# Fitting a helical minibinder to a sponge death domain

How can a binder cover exposed hydrophobic side chains while accommodating the charged and polar groups around them? This site on the death domain-containing protein of *Geodia barretti* poses that problem to a minibinder of 69 residues and three helices.

Target sequence: MFELWFTDESSVESSTAATSIPSASDAPLPAPPTPETKPLGIKDLFSVCSELVGVAHKWKKVGLALRLDPDLLDRIEAKKNDVEDNLSDTLKEWLKKSYDTESFGDPSWKLLVDAVAHRAGGKDRALAMEIAAKYDVPPPQ

Starting binder: SYEDYADEMYAFAQENRRYLRANAGSPAAARRRRALIKIFRRIARYLLSQYADEPELGRRLRRIYRLLQ

All structures and outcomes here come from computational prediction, with nothing measured in a laboratory. Each design mutates the template, the best binder so far, and is ranked against it. Mutations carry forward only when a design becomes the new template.

## p.Pro27Arg

Q: What does arginine do in place of Pro27 in helix 2?

A: It is predicted to be neutral. The pose shifts, but neither side chain keeps contact with the target.

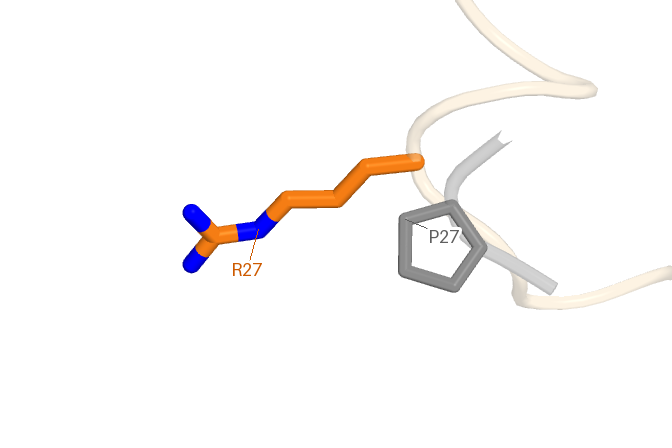
p.Pro27Arg, with the old side chain gray and the new one orange; target residues, blue in these close-ups, are too distant to appear here. Throughout, dashed lines are the polar contacts of just the one model drawn; only those that persist from model to model count as bonds in the text.

## p.Leu36Ser/p.Gly58Tyr

Q: How do serine in helix 2 and tyrosine in helix 3 fare together?

A: The design ranks far lower. In the template, Leu36 rests against target Phe46 and Ser50, while Gly58 has no lasting contact. The variant cannot be placed reliably, so lost hydrophobic packing is only a plausible cause, and neither mutation is isolated.

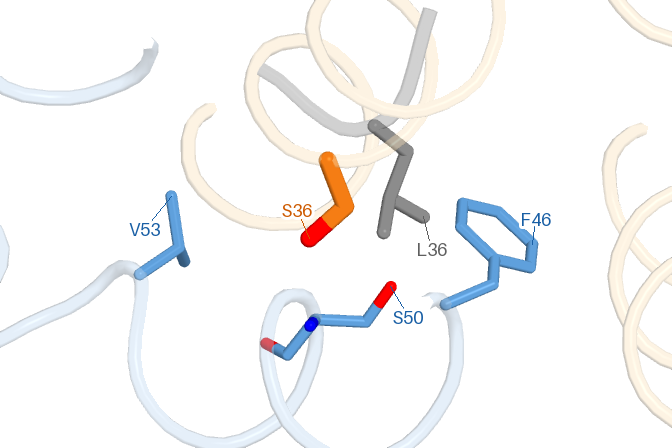
p.Leu36Ser, overlaid on the template's pose, with target Phe46, Ser50 and Val53.

## p.Ile43Met

Q: What follows when methionine replaces Ile43 in helix 2?

A: The mutation is predicted to be damaging. Ile43 nestles against target Leu45 and Phe46, whereas the variant has no dependable pose. Both side chains are hydrophobic, which suggests that shape matters here too.

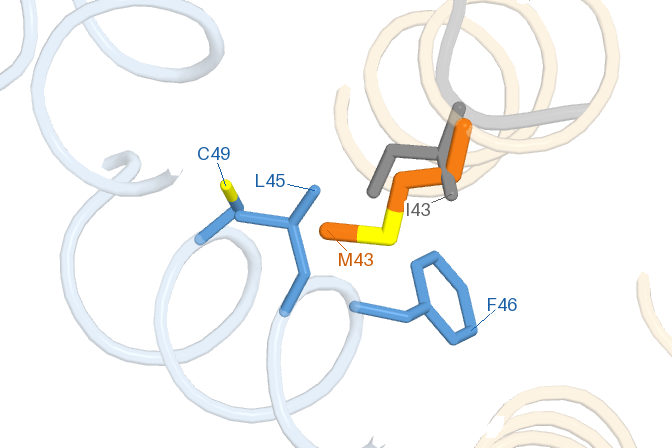
p.Ile43Met, overlaid on the template's pose, with target Leu45, Phe46 and Cys49.

## p.Ile64Ser

Q: What does serine do in place of Ile64 in helix 3?

A: It brings a large predicted gain, and this design becomes the template. Neither residue steadily touches the target, so the effect appears indirect. Binder Asn16 gains a hydrogen bond to target Ser50, and binder Arg32 now meets target Val53.

Meanwhile, binder Glu8 loses its salt bridge to target Lys43, binder Phe12 leaves target Ser50, and binder Glu15 approaches the like-charged target Glu51. The helices may settle differently, but these mixed changes do not fully explain the gain.

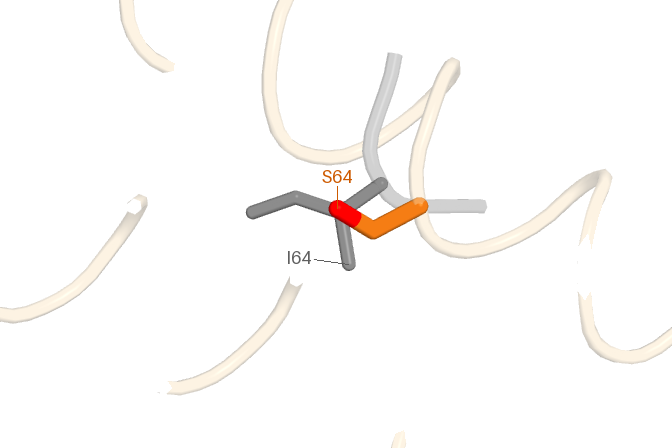
p.Ile64Ser, with no target residue near enough to draw.

## p.Glu8Ser

Q: How does the design respond to serine at position 8 in helix 1?

A: The mutation is predicted to be tolerated. Glu8 touches target Lys43 and hydrogen-bonds to target Ser47, but lies near the negative target Asp44. Ser8 instead hydrogen-bonds to the Lys43 backbone, and binder Ala44 loses target Phe6. Reduced repulsion may offset the lost contacts.

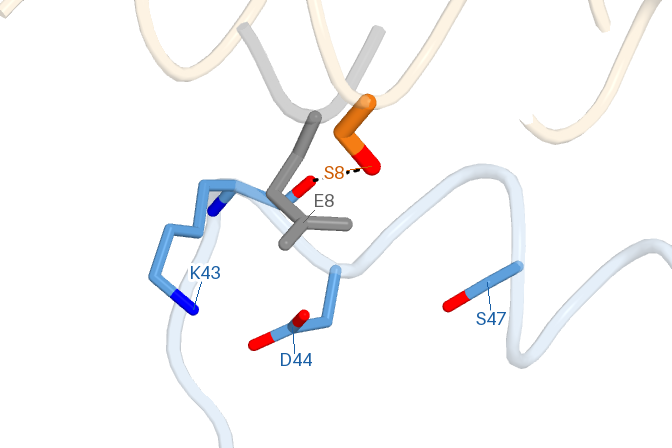
p.Glu8Ser beside target Lys43, Asp44 and Ser47.

## p.Met9Arg/p.Ile43Val

Q: What comes of pairing arginine in helix 1 with valine in helix 2?

A: The pair is predicted to be strongly deleterious. Met9 lies against target Phe46, which Arg9 only grazes in a shifted pose. Val43 keeps isoleucine's contacts with target Leu45 and Phe46. Either a charge beside this hydrophobic patch or a smaller side chain on it could be responsible.

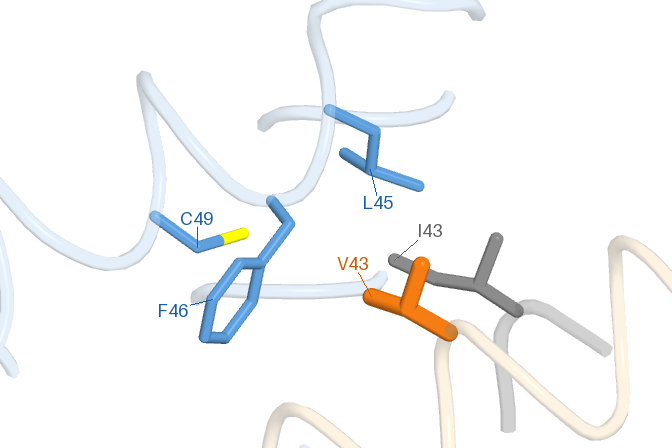
p.Ile43Val with target Leu45, Phe46 and Cys49.

## p.Gln69Asn

Q: What is the effect of shortening the binder's last side chain?

A: The rank is essentially unchanged. Neither amide, at the end of the chain, holds a steady target contact.

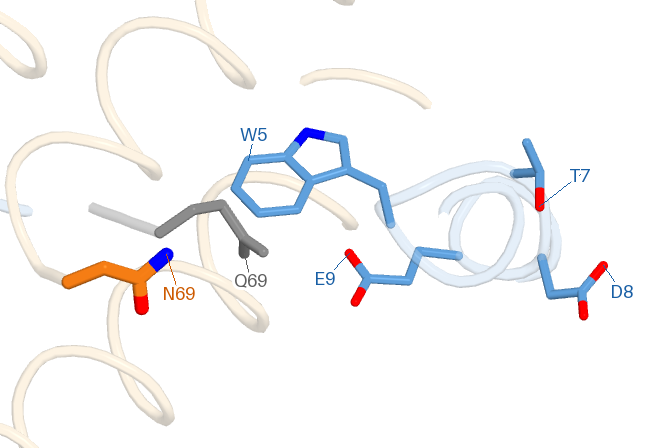
p.Gln69Asn with target Trp5, Thr7, Asp8 and Glu9.

## p.Asp4Glu

Q: How does a longer acidic side chain fare early in helix 1?

A: It is predicted to be neutral. Asp4 only brushes target Lys43, while Glu4 reaches far enough to lie against it. The charge is conserved, and the fuller contact apparently adds little.

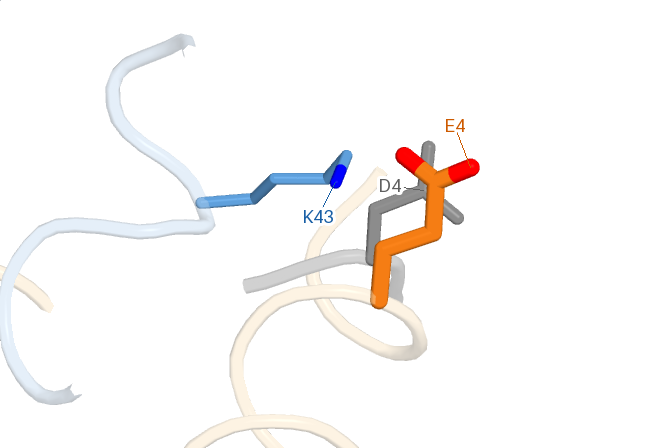
p.Asp4Glu beside target Lys43.

## p.Glu8Asp/p.Arg42His

Q: What happens with aspartate in helix 1 and histidine in helix 2?

A: The design is inferior by the score. Asp8 loses glutamate's contacts with target Lys43 and Ser47 yet stays near the negative target Asp44. Arg42 forms salt bridges with target Asp85 and Asp89. In a shifted pose, the largely uncharged His42 touches both and target Ser88, but offers only a hydrogen bond to Asp89. Either mutation may worsen the electrostatic fit.

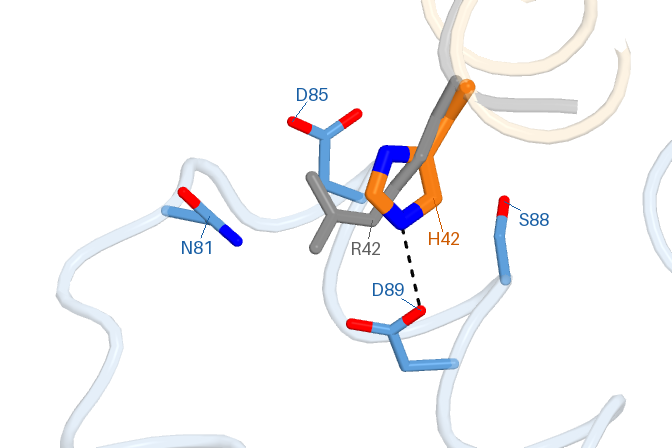
p.Arg42His with target Asn81, Asp85, Ser88 and Asp89.

## p.Leu36Val

Q: What does valine do in place of Leu36 in helix 2?

A: It causes a large predicted loss. Leu36 spans target Phe46, Ser50 and Val53, whereas Val36 reaches only Phe46. The hydrogen bond from binder Asn16 to target Ser50 also disappears. This single mutation suggests that leucine's reach matters beyond its hydrophobicity.

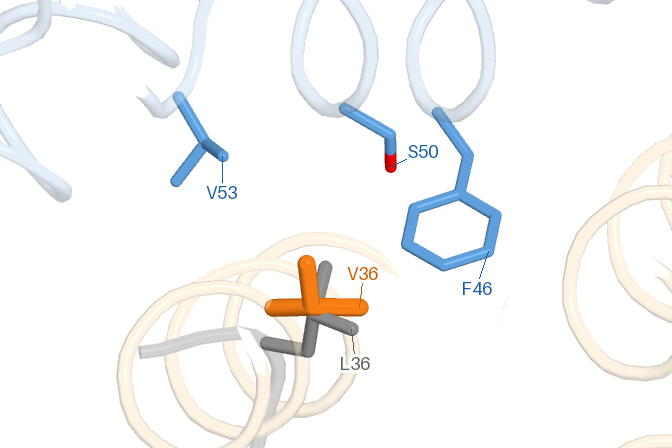
p.Leu36Val with target Phe46, Ser50 and Val53.

## p.Ala13Arg/p.Tyr65Phe

Q: How do arginine in helix 1 and phenylalanine in helix 3 fare together?

A: They are predicted to be severely damaging. Ala13 grazes target Phe46 and Tyr65 grazes target Trp5, but neither replacement keeps a steady contact. The pose shifts, and helix 1 loses contacts with target Ile42, Ser47 and Ser50. The bulky arginine may displace that helix, though the mutations are not tested separately.

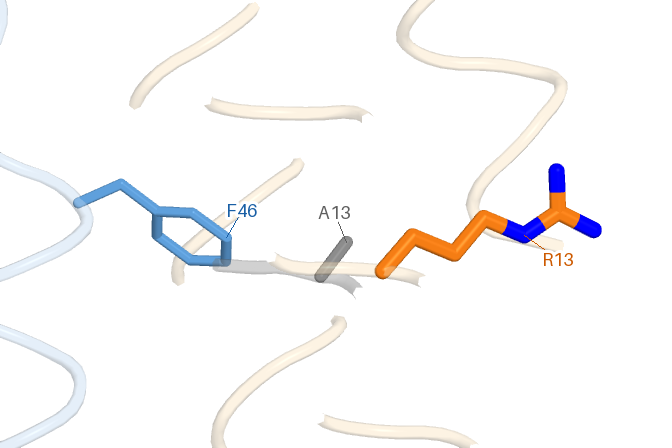
p.Ala13Arg near target Phe46.

## p.Leu48Arg

Q: What follows when arginine replaces Leu48 in helix 2?

A: The design ranks about level with the template. Leu48 touches target Phe2, while Arg48 finds no steady partner. As the pose shifts, binder Arg41 and Ala44 also leave target Phe6, suggesting that these contacts near the target's N-terminus contribute little.

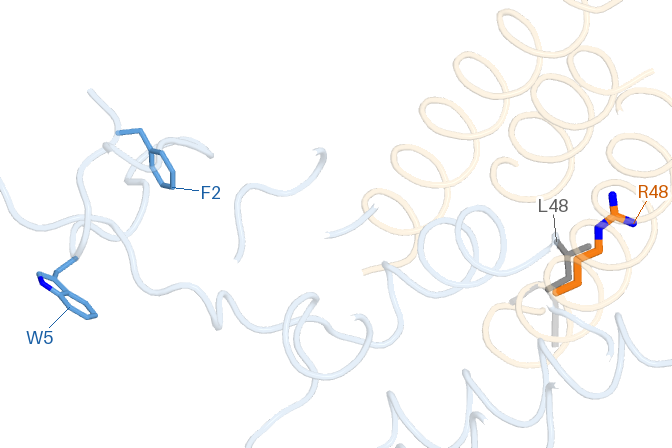
p.Leu48Arg with target Phe2 and Trp5.

## p.Arg41Tyr/p.Arg42Leu

Q: What comes of replacing two adjacent arginines in helix 2?

A: The design ranks far lower, and its pose shifts. Arg41 touches target Phe6 and forms a salt bridge with target Asp8, whereas Tyr41 meets target Phe2 and Trp5. Leu42 still touches target Asp85 but cannot form arginine's salt bridges to it and Asp89. Lost charge pairing is a likely cause, with each position's share unresolved.

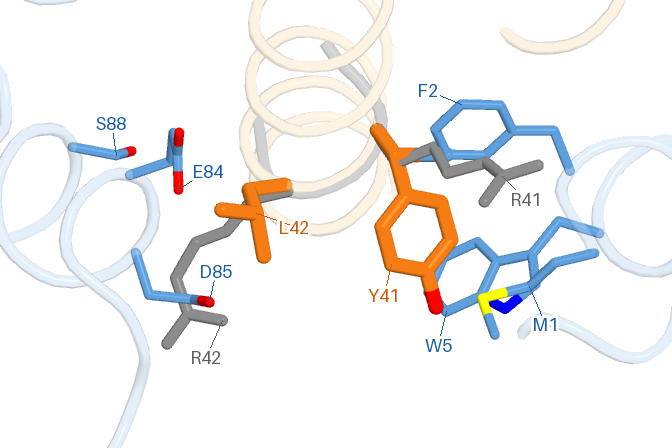
p.Arg41Tyr/p.Arg42Leu, with the old binder overlaid on the new pose, near target Phe2, Trp5, Glu84 and Asp85.

## p.Glu8Ser/p.Phe12Thr

Q: How do two small hydroxyl side chains fare in helix 1?

A: They are predicted to be beneficial, and this design becomes the template. Ser8 again trades glutamate's contacts for a hydrogen bond to the target Lys43 backbone. Thr12 keeps phenylalanine's contacts with target Phe46 and Ser47. In the shifted pose, binder Arg32 gains a hydrogen bond to target Ser50 and binder Leu68 reaches target Phe46, although binder Ile39 leaves target Val53.

Because p.Glu8Ser alone is neutral, the gain points to Thr12, by itself or together with Ser8. Its smaller size may let neighbouring residues fit better.

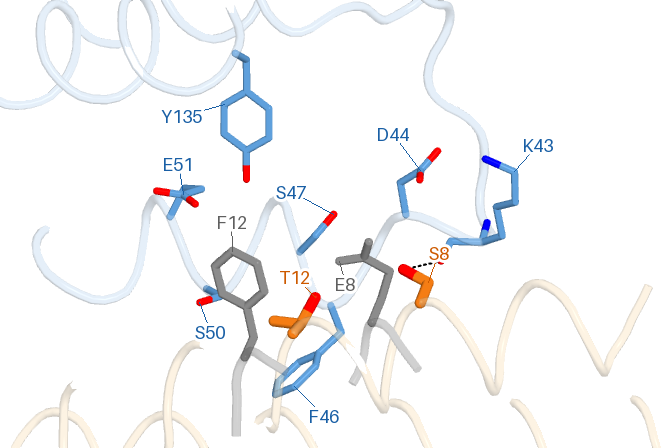
p.Glu8Ser/p.Phe12Thr with target residues including Lys43, Asp44, Phe46, Ser47 and Ser50.

## p.Leu36Ala/p.Arg41Trp

Q: What happens with alanine and tryptophan in helix 2?

A: The result is a predicted loss. Ala36 only skims target Phe46, where leucine covers Phe46, Ser50 and Val53. Trp41 exchanges arginine's contact with target Phe6 for Phe2 and Trp5. The pose shifts, and binder Arg32 loses a hydrogen bond to target Ser50. This fits the other losses with shorter residues at position 36, though tryptophan may contribute.

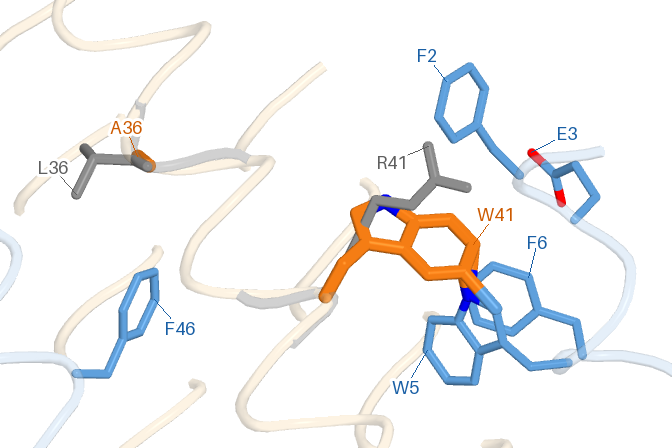
p.Leu36Ala/p.Arg41Trp, with the old binder overlaid on the new pose, near target Phe2, Trp5, Phe6 and Phe46.

## p.Asn23Val/p.Ala35Lys

Q: What comes of valine in helix 1 and lysine in helix 2?

A: The pair is predicted to be tolerated. Position 23 has no steady target contact in either form. Lys35 keeps alanine's contact with target Glu84 and adds target Val53. Perhaps in compensation, binder Arg32 loses a hydrogen bond to target Ser50 and binder Leu36 leaves target Phe46.

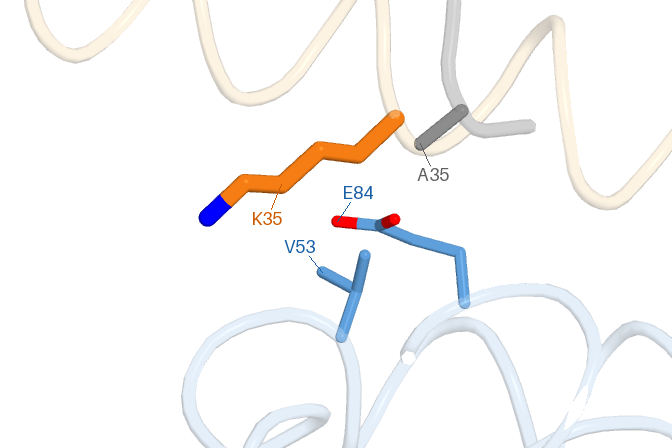
p.Ala35Lys with target Val53 and Glu84.

## p.Tyr5Trp/p.Phe40Met

Q: How do tryptophan in helix 1 and methionine in helix 2 fare together?

A: The design is comparable by the score. Trp5 keeps tyrosine's packing against target Ile42 and Lys43 and adds Leu45, but loses the hydrogen bond to the Ile42 backbone. Met40, like Phe40, touches target Phe46, which binder Leu68 leaves as the pose shifts. Both positions seem to accept another large hydrophobic residue, at least in combination.

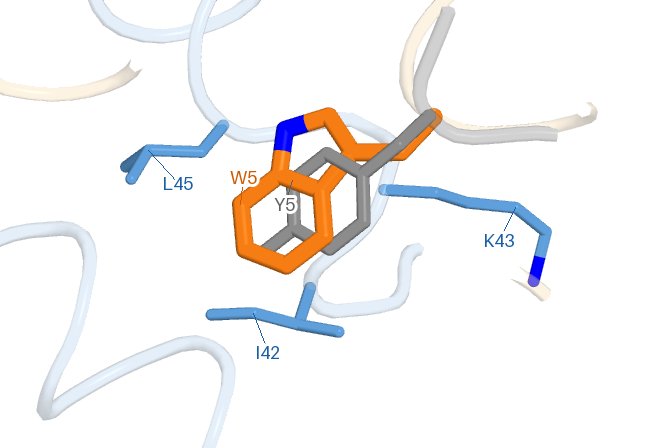
p.Tyr5Trp, with the old binder overlaid on the new pose, beside target Ile42, Lys43 and Leu45.

## p.Arg17Gln

Q: What is the effect of removing the charge at position 17 in helix 1?

A: It is predicted to be neutral. The pose moves, but neither arginine nor glutamine has a lasting partner on the target.

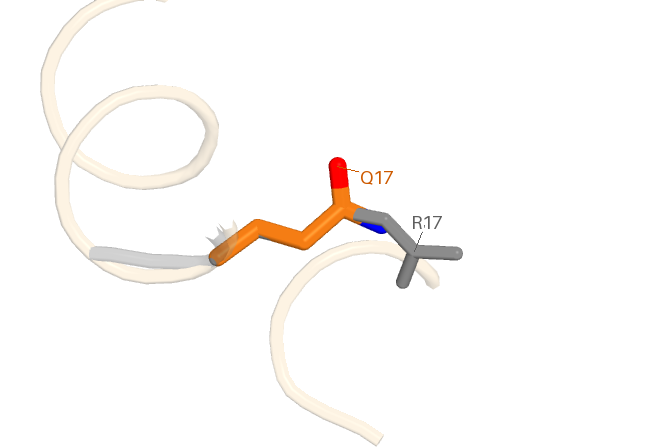
p.Arg17Gln, with the old binder overlaid on the new pose and no target residue close enough to draw.

## p.Leu20Phe

Q: What does phenylalanine do in place of Leu20 in helix 1?

A: The design ranks about the same. Neither residue steadily engages the target, although the pose shifts and binder Lys38 stops packing against target Glu84.

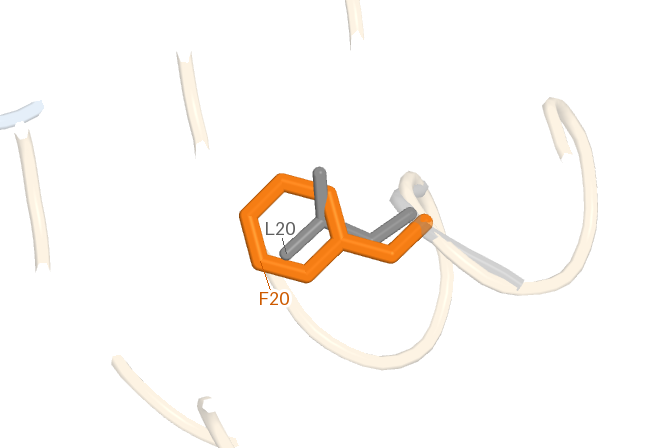
p.Leu20Phe, with the old binder overlaid on the new pose and no target residue in drawing range.

## The highest-ranking design

The best design carries p.Glu8Ser/p.Phe12Thr/p.Ile64Ser. It ranks far above the starting binder, and its interface is predicted with confidence.

Final binder: SYEDYADSMYATAQENRRYLRANAGSPAAARRRRALIKIFRRIARYLLSQYADEPELGRRLRRSYRLLQ

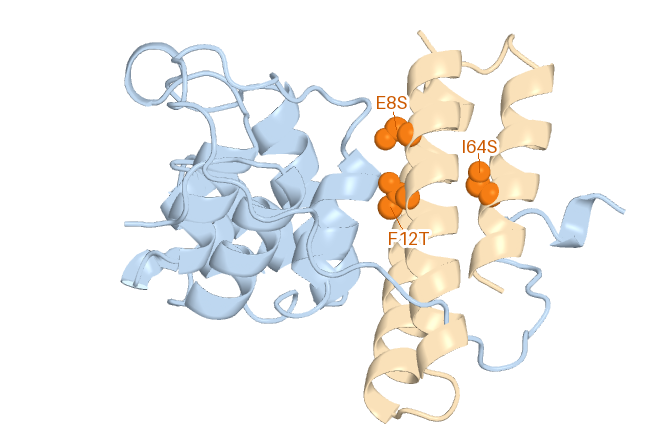
The final complex, with the target pale blue, the binder pale orange and the side chains that differ from the start as orange spheres.

## What this target wants from a binder

The predictions favor hydrophobic cover around target Phe46, supplied by binder Met9, Leu36, Ile39, Phe40 and Ile43. Single mutations give the clearest support to leucine at 36, which reaches across to target Ser50 and Val53, and to isoleucine over methionine at 43.

Around this core, they favor positive side chains facing the target's acids: binder Arg42 pairs with target Asp85 and Asp89, and binder Lys38, which is not varied here, with target Asp82 and Glu84. Small hydroxyl residues suit binder positions 8 and 12 together, while binder Asn16 and Arg32 provide hydrogen bonds to target Ser50. Serine is favored over isoleucine at binder position 64 despite having no steady target contact.

The predictions argue against shortening binder Leu36 or placing methionine at 43. Less certainly, because the evidence comes from paired mutations, they also discourage removing the charge of binder Arg42 or putting arginine at binder positions 9 or 13, beside target Phe46.